# Side-chain swaps in a minibinder against BpoC

The target was the putative non-heme bromoperoxidase BpoC.

Target sequence: MNLNVPQFLSYSRDGLQLAYFDEGDPSGFPVLLIHGFASSASVNWVHPGWVKTLGDAGYRVIALDNRGHGASDKPHDADAYYPATMAADAIGLLDHLGISEAHVMGYSMGARVSAFVGMAHPERVRSLVFGGLGIGMVDGVGDWDPIADALRAPSLDVVTHERGRMFRAFADQTKSDRIALAACIETSRVLVTRQEAAKIDIPTLIAVGTKDDIAGSGEELAQLMPHAKAIDIPGRDHMLAVGDRVFKAAVLEFYRDLDA

Starting binder: MKKLARKLIKFLDENFPDGEELDISELKRLMRKVFRRFSDDDDDDDDLDNITEDDFNRFVYYIFDSLDSDDTITVKQILAILRFFKVL

Backbone model:
Amino acid sequence: MNLNVPQFLSYSRDGLQLAYFDEGDPSGFPVLLIHGFASSASVNWVHPGWVKTLGDAGYRVIALDNRGHGASDKPHDADAYYPATMAADAIGLLDHLGISEAHVMGYSMGARVSAFVGMAHPERVRSLVFGGLGIGMVDGVGDWDPIADALRAPSLDVVTHERGRMFRAFADQTKSDRIALAACIETSRVLVTRQEAAKIDIPTLIAVGTKDDIAGSGEELAQLMPHAKAIDIPGRDHMLAVGDRVFKAAVLEFYRDLDA
Amino acid sequence: MKKLARKLIKFLDENFPDGEELDISELKRLMRKVFRRFSDDDDDDDDLDNITEDDFNRFVYYIFDSLDSDDTITVKQILAILRFFKVL
Repeated sequence: MNLNVPQFLSYSRDGLQLAYFDEGDPSGFPVLLIHGFASSASVNWVHPGWVKTLGDAGYRVIALDNRGHGASDKPHDADAYYPATMAADAIGLLDHLGISEAHVMGYSMGARVSAFVGMAHPERVRSLVFGGLGIGMVDGVGDWDPIADALRAPSLDVVTHERGRMFRAFADQTKSDRIALAACIETSRVLVTRQEAAKIDIPTLIAVGTKDDIAGSGEELAQLMPHAKAIDIPGRDHMLAVGDRVFKAAVLEFYRDLDA
Repeated sequence: MKKLARKLIKFLDENFPDGEELDISELKRLMRKVFRRFSDDDDDDDDLDNITEDDFNRFVYYIFDSLDSDDTITVKQILAILRFFKVL
């Protein structure tokens, strides 16, 4: 099967229609992919070549557009975007597809959601991969409230915060649902406590770019978790690390080692 | 990505007034020309920032996925987007 353009399907969750694709080897072990903030399954997983890489290795490749993103419904209520709620969307997709257990990989916000999948439903998760999020899972990734304020503002003219202006201009130009994105910022940043991280007894790979100034140290997070290891993605910032060949090779090796 | 964004910002600032409108297909073509020249330049000080063809294609896709090919964008608007990638 040619994996260049996935066919998107939908399923129902909490009164929402959520978009997903189910590609690769239908008889392969499933990998569930969870994209980051202001991204989509296509942007995070298809165009960087993840679907092709995993499909060529014999995996079944499943990804959703998170609520508030892509082709999925975009509620404006901030209470819609807690990581536990988004994790339940991911589990709901596995239920919809009849999948009892999967590898789960997330990038940035998606890594945080993946951690919540593993905490709530460890029996459903063969392994975790956290891309682009290290100790920021526990310590936070900085103050994003001004960015949420900028996304909600009536016009760019009243936004004075420099980074907020840049996020607002980006959302306006990409025609994103800026109110849904603001709502997502407000509640999707619930931290995993050190005690919670210590209880994640799932084999975990953490991958962070060496020039990523958002994620925090992957090694520091790995040291809090009983079965985690961290790798560096050489020379990559937060955006470039997503599709890096070192990251892809490390994930494939990690999956192969779990079979040993 | 920061380095590519910086090069594109410089090119657009030097060659177009802020209010000029460019159609999306023309802008994509200009961005690729700048990328090709950047890829040919071997005197960069930061050899850890090599941008591959696949990196460039993903960057273009991220910016323009939600826009129709017959839309236009002002130079001011595309500069704002590129500055977003500079701060990430």

All structures and binding outcomes here were computed, and none was measured.

## Aspartate in place of Glu20

The binder's Glu20 sat in a loop, with no reliable starting pose to show its contacts. Aspartate there shifted predicted binding favorably, and this became the working design. Asp20 made no lasting contact with the target, so the interface did not explain the gain.

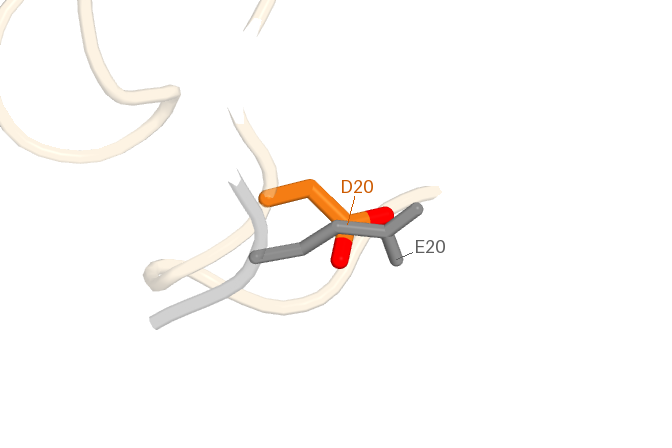
Aspartate (orange) in place of Glu20 (gray), with the old binder overlaid on the new pose and no target residue (otherwise blue) near enough to draw. Throughout, dashed lines are the polar contacts of just the one model drawn; the text goes by what most predictions agree on, which may be fewer bonds.

## Asparagine in place of Asp55 and Leu67

In binder helix 3, Asp55 formed a salt bridge with target Arg236 and touched Leu240, while Leu67 lay against target Gln173 and Thr174. The double swap fell far below the working design in predicted binding and was dropped. No credible pose remained. Losing either the charge pair or the leucine's packing could have been responsible.

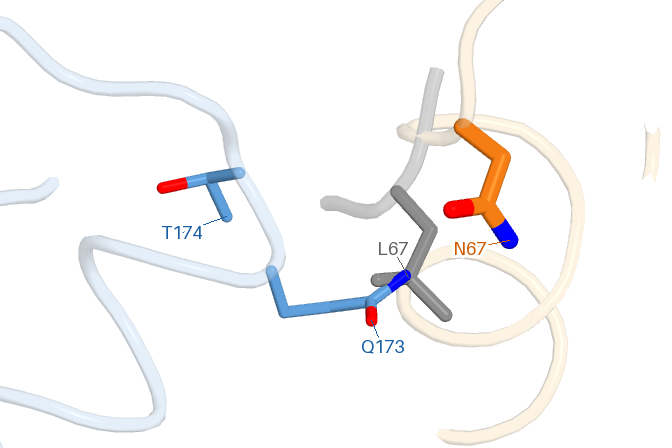
Asparagine in place of Leu67, near target Gln173 and Thr174.

## Tryptophan in place of Arg58

Arg58, in binder helix 3, rested on target His47 and Pro48. The model suggested that tryptophan enhanced recognition, and it was kept. Trp58 held both contacts, added target Val43 and Met239, and hydrogen-bonded to the Val43 backbone. A broad ring probably suited this largely nonpolar patch better than a flexible, charged chain.

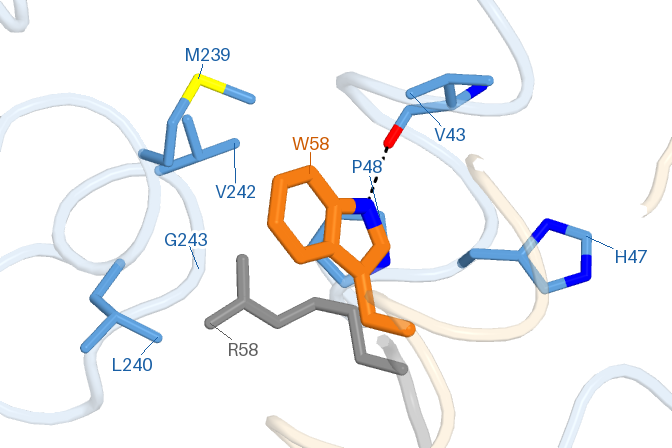
Tryptophan in place of Arg58, with target residues including Val43, His47, Pro48 and Met239.

## Glutamate in place of Ile63

Ile63, also in binder helix 3, only grazed target Thr174. With glutamate, modelled binding moved sharply downward, and the swap was discarded. The design had no dependable pose. So faint a contact hardly explained that, though a charge might have disturbed the binder's own packing.

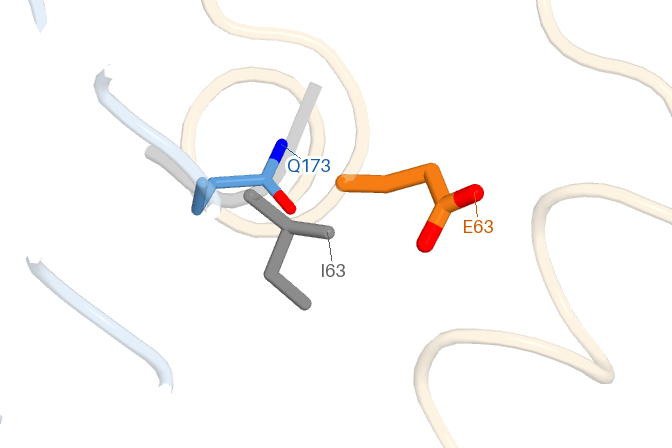
Glutamate in place of Ile63, near target Gln173.

## Glutamine in place of Ser66, methionine in place of Leu88

The binder's Ser66 touched target Thr174 and hydrogen-bonded to its backbone, while the terminal Leu88 met target Met239. Predicted binding improved, and both swaps were carried forward. Gln66 lay against target Phe170 and Thr174 and made a main-chain hydrogen bond with Lys175. Met88 reached target Phe167 as well as Met239. Longer reach may have helped at either site.

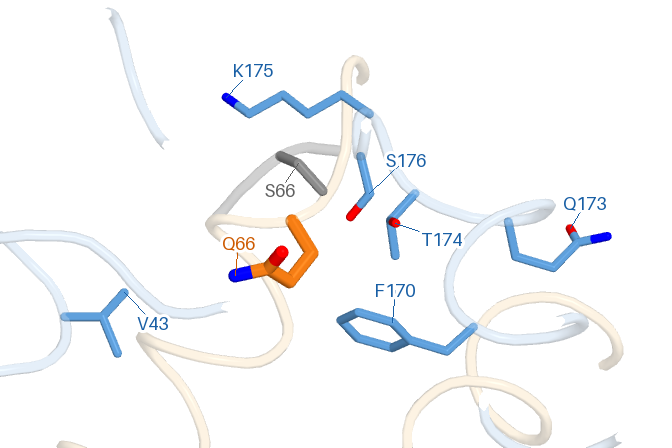
Glutamine in place of Ser66, with target residues including Phe170, Thr174 and Lys175.

## Glycine in place of Asp68

Asp68, in a binder loop, brushed target Lys175. Glycine was classed as roughly neutral for predicted affinity and was not adopted. It brushed the same lysine, suggesting that the side chain contributed little at this stage.

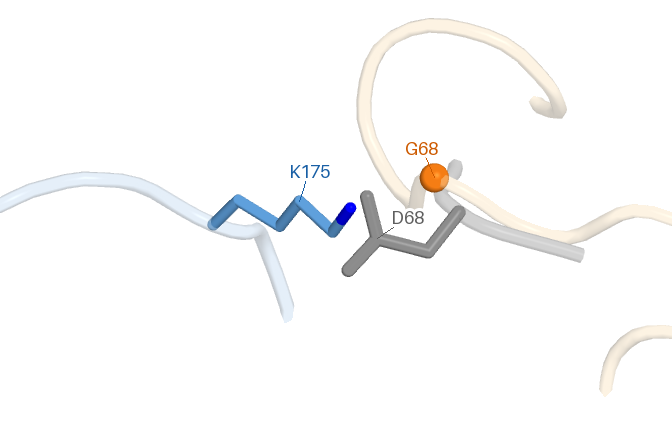
Glycine in place of Asp68 near target Lys175, with the old binder overlaid on the new pose.

## Leucine in place of Phe84

Phe84, in binder helix 4, nestled against target Phe167 and Phe170. Leucine shifted predicted binding unfavorably, so phenylalanine stayed. Leu84 touched both rings and target Met166, but the binder's Val87 and Met88 lost Phe167. An aromatic ring probably seated this end of the binder better.

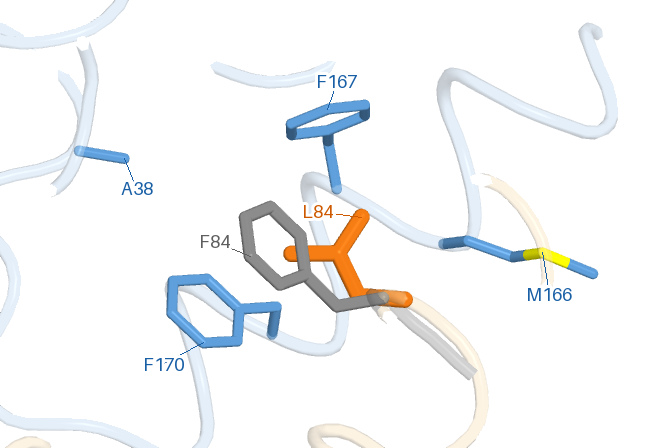
Leucine in place of Phe84, with target Ala38, Met166, Phe167 and Phe170.

## Methionine in place of Tyr62

Tyr62, in binder helix 3, hydrogen-bonded to the backbone of target Ala38 and contacted Val43 and Met239. Methionine about matched the working design in the predictions and was set aside. It kept both nonpolar contacts without the hydrogen bond, so packing seemed to matter more than the hydroxyl.

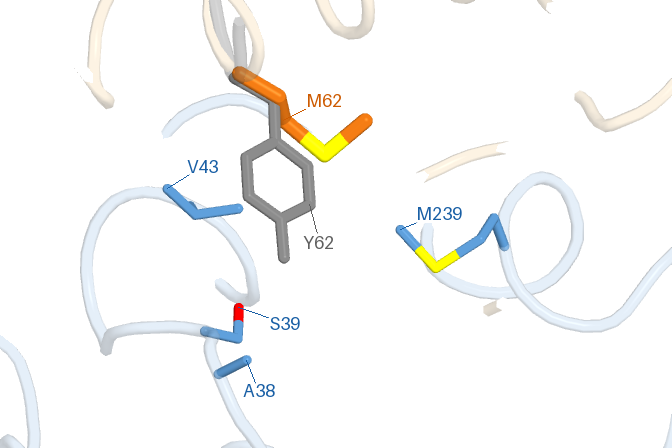
Methionine in place of Tyr62, with target Ala38, Ser39, Val43 and Met239.

## Phenylalanine in place of Leu48, tyrosine in place of Arg83

The binder's loop residue Leu48 had no stable target contact, and Arg83 in helix 4 leaned on target Met166. The model suggested that the pair hindered recognition, and neither was kept. Phe48 found no partner and Tyr83 still met Met166, while the binder's Trp58 and Tyr61 lost target Val43. The bulkier rings may have unsettled helix 3 indirectly, but the cause was unclear.

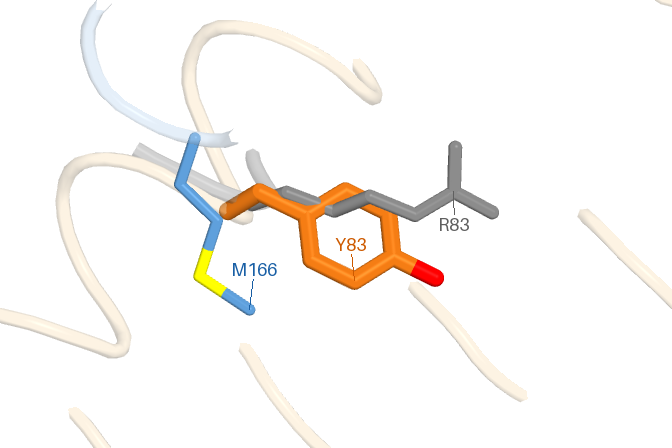
Tyrosine in place of Arg83, beside target Met166.

## Methionine in place of Gln66

The binder's Gln66 contacted target Phe170 and Thr174, with its main chain bonded to Lys175. With methionine, modelled binding moved upward, giving a new working design. Met66 preserved those interactions and added target Val43, although the binder's Trp58 lost Val43 and Met239. A long nonpolar chain likely fitted between the valine and phenylalanine better than an amide.

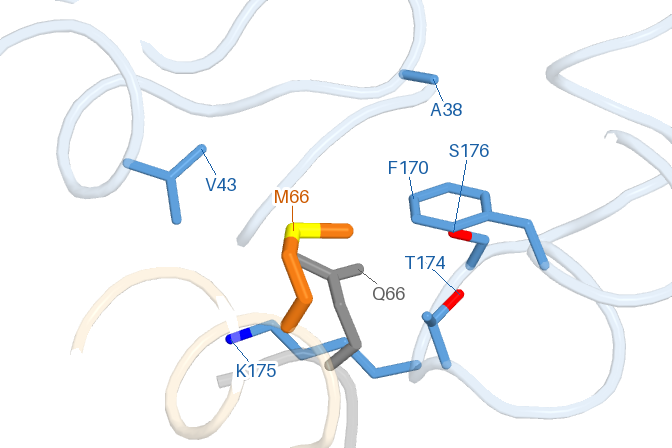
Methionine in place of Gln66, with target residues including Val43, Phe170, Thr174 and Lys175.

## Proline in place of Asp55, arginine in place of Ala80

The binder's Asp55 paired with target Arg236 and touched Leu240, while Ala80 in helix 4 sat against target Ala169 and Gln173. Predicted binding was greatly reduced, and both swaps were rejected. No convincing pose emerged. Proline removed the charge and could have strained the helix, while arginine may have crowded a tight spot.

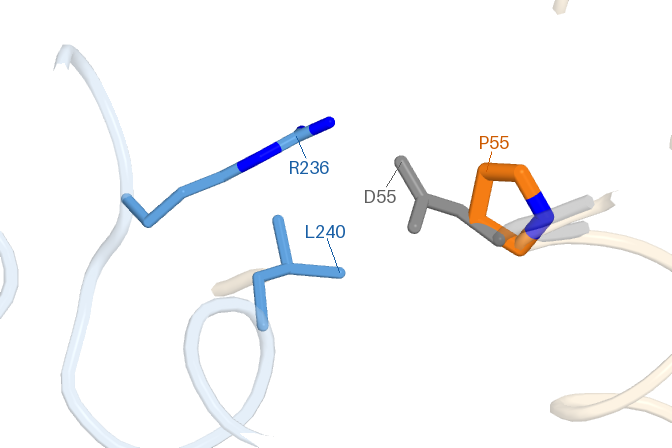
Proline in place of Asp55, near target Arg236 and Leu240.

## Lysine in place of Asp70

Asp70, in a binder loop, had no persistent target contact. Lysine came out about neutral for predicted affinity and was not retained. It merely skimmed the target's Met1, so charge apparently mattered little at this edge.

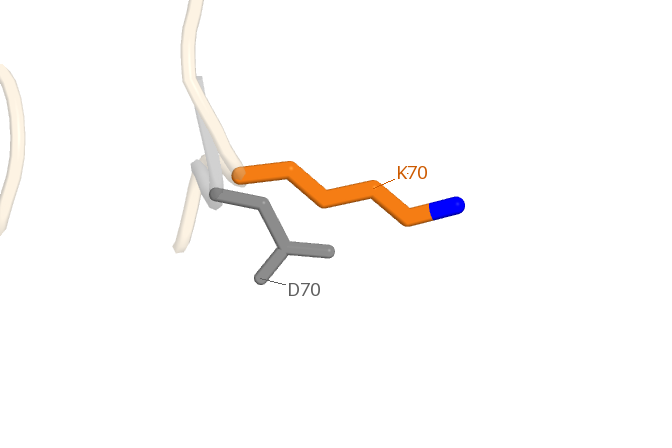
Lysine in place of Asp70, with no target residue near enough to draw.

## Methionine in place of Phe59, valine in place of Ile73

Phe59, in binder helix 3, touched target Leu240, while the binder's loop residue Ile73 had no regular partner. Together the swaps shifted predicted binding favorably and joined the working design. Neither new residue held a target contact, but the binder's Trp58 gained target Met239 and Leu240, and its Asp68 took over from Asp65 in a salt bridge with target Lys175. The benefit was probably indirect and could not be assigned to one swap.

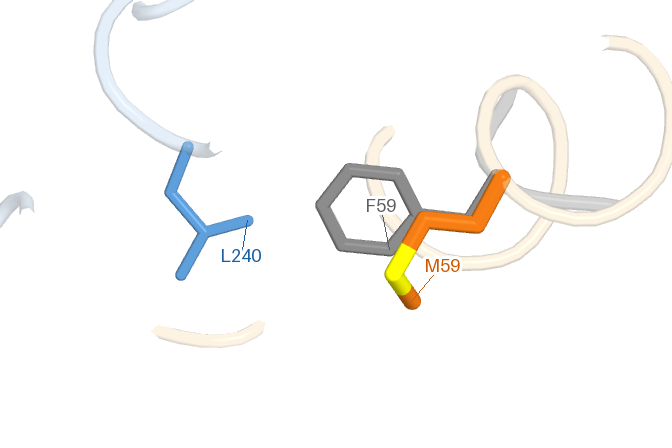
Methionine in place of Phe59, near target Leu240.

## Proline in place of Leu67

The binder's Leu67 still lay against target Gln173 and Thr174. Proline fell far short of the working design in predicted binding and was discarded. The pose shifted, leaving Pro67 only glancing contact with target Thr174 and Lys175. Lacking a backbone NH, proline may have distorted the end of helix 3.

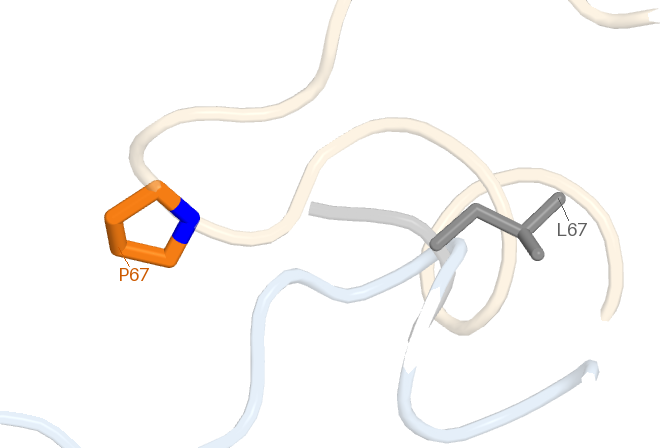
Proline in place of Leu67, with the old binder overlaid on the new pose and no target residue near enough to draw.

## Serine in place of Ile51, valine in place of Leu67

The binder's loop residue Ile51 touched target Leu240, and Leu67 met target Gln173 and Thr174. The model suggested little effect on recognition, so the working design stood. Ser51 lost its contact and Val67 only brushed its partners. Full packing at these sites seemed dispensable, perhaps offset by a new contact between the binder's Lys76 and target Gln173.

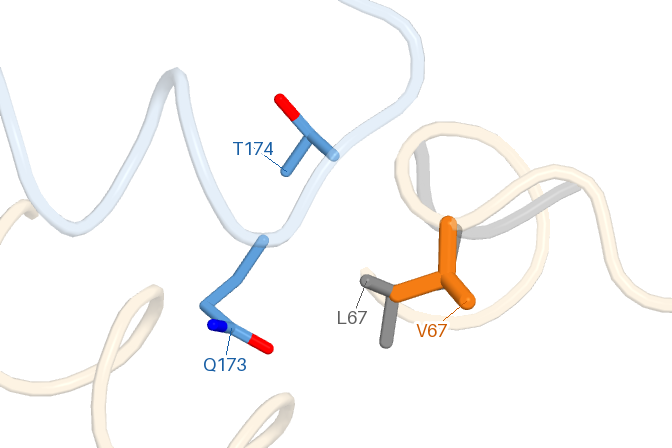
Valine in place of Leu67, near target Gln173 and Thr174.

## What the predictions favor

The best design carried Asp20, Trp58, Met59, Met66, Val73 and Met88. It had a confidently modelled interface and far better predicted binding than the start.

Final binder: MKKLARKLIKFLDENFPDGDELDISELKRLMRKVFRRFSDDDDDDDDLDNITEDDFNWMVYYIFDMLDSDDTVTVKQILAILRFFKVM

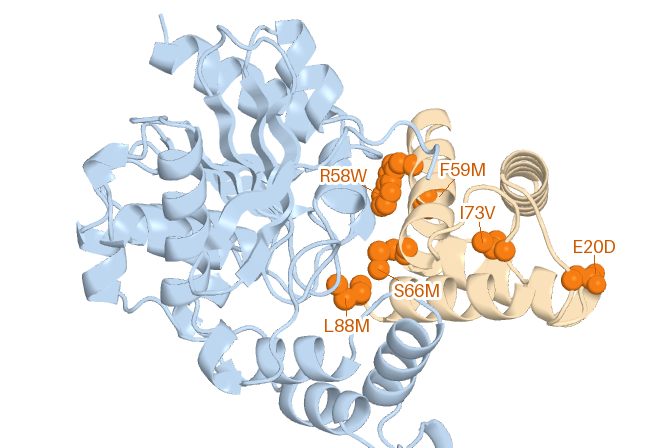
The final complex, with the target pale blue, the binder pale orange and the changed side chains as orange spheres.

The predictions favored broad nonpolar packing from binder helices 3 and 4. That meant tryptophan at 58 against target His47, Pro48, Met239 and Leu240, methionine at 66 between target Val43 and Phe170, and phenylalanine at 84 against target Phe167 and Phe170. Binder position 62 accepted tyrosine or methionine against target Val43 and Met239.

Around these, the binder's Asp65 hydrogen-bonded to target Ser42 and His47, and its Asp55 paired with target Arg236. Both designs that removed Asp55 fared very poorly in the model, though each carried a second swap. Binder positions 68 and 70 appeared tolerant.

The predictions argued against glutamate at binder position 63, proline at 67 and leucine at 84. Asparagine at 67, arginine at 80, phenylalanine at 48 and tyrosine at 83 were also suspect, but were tried only in pairs.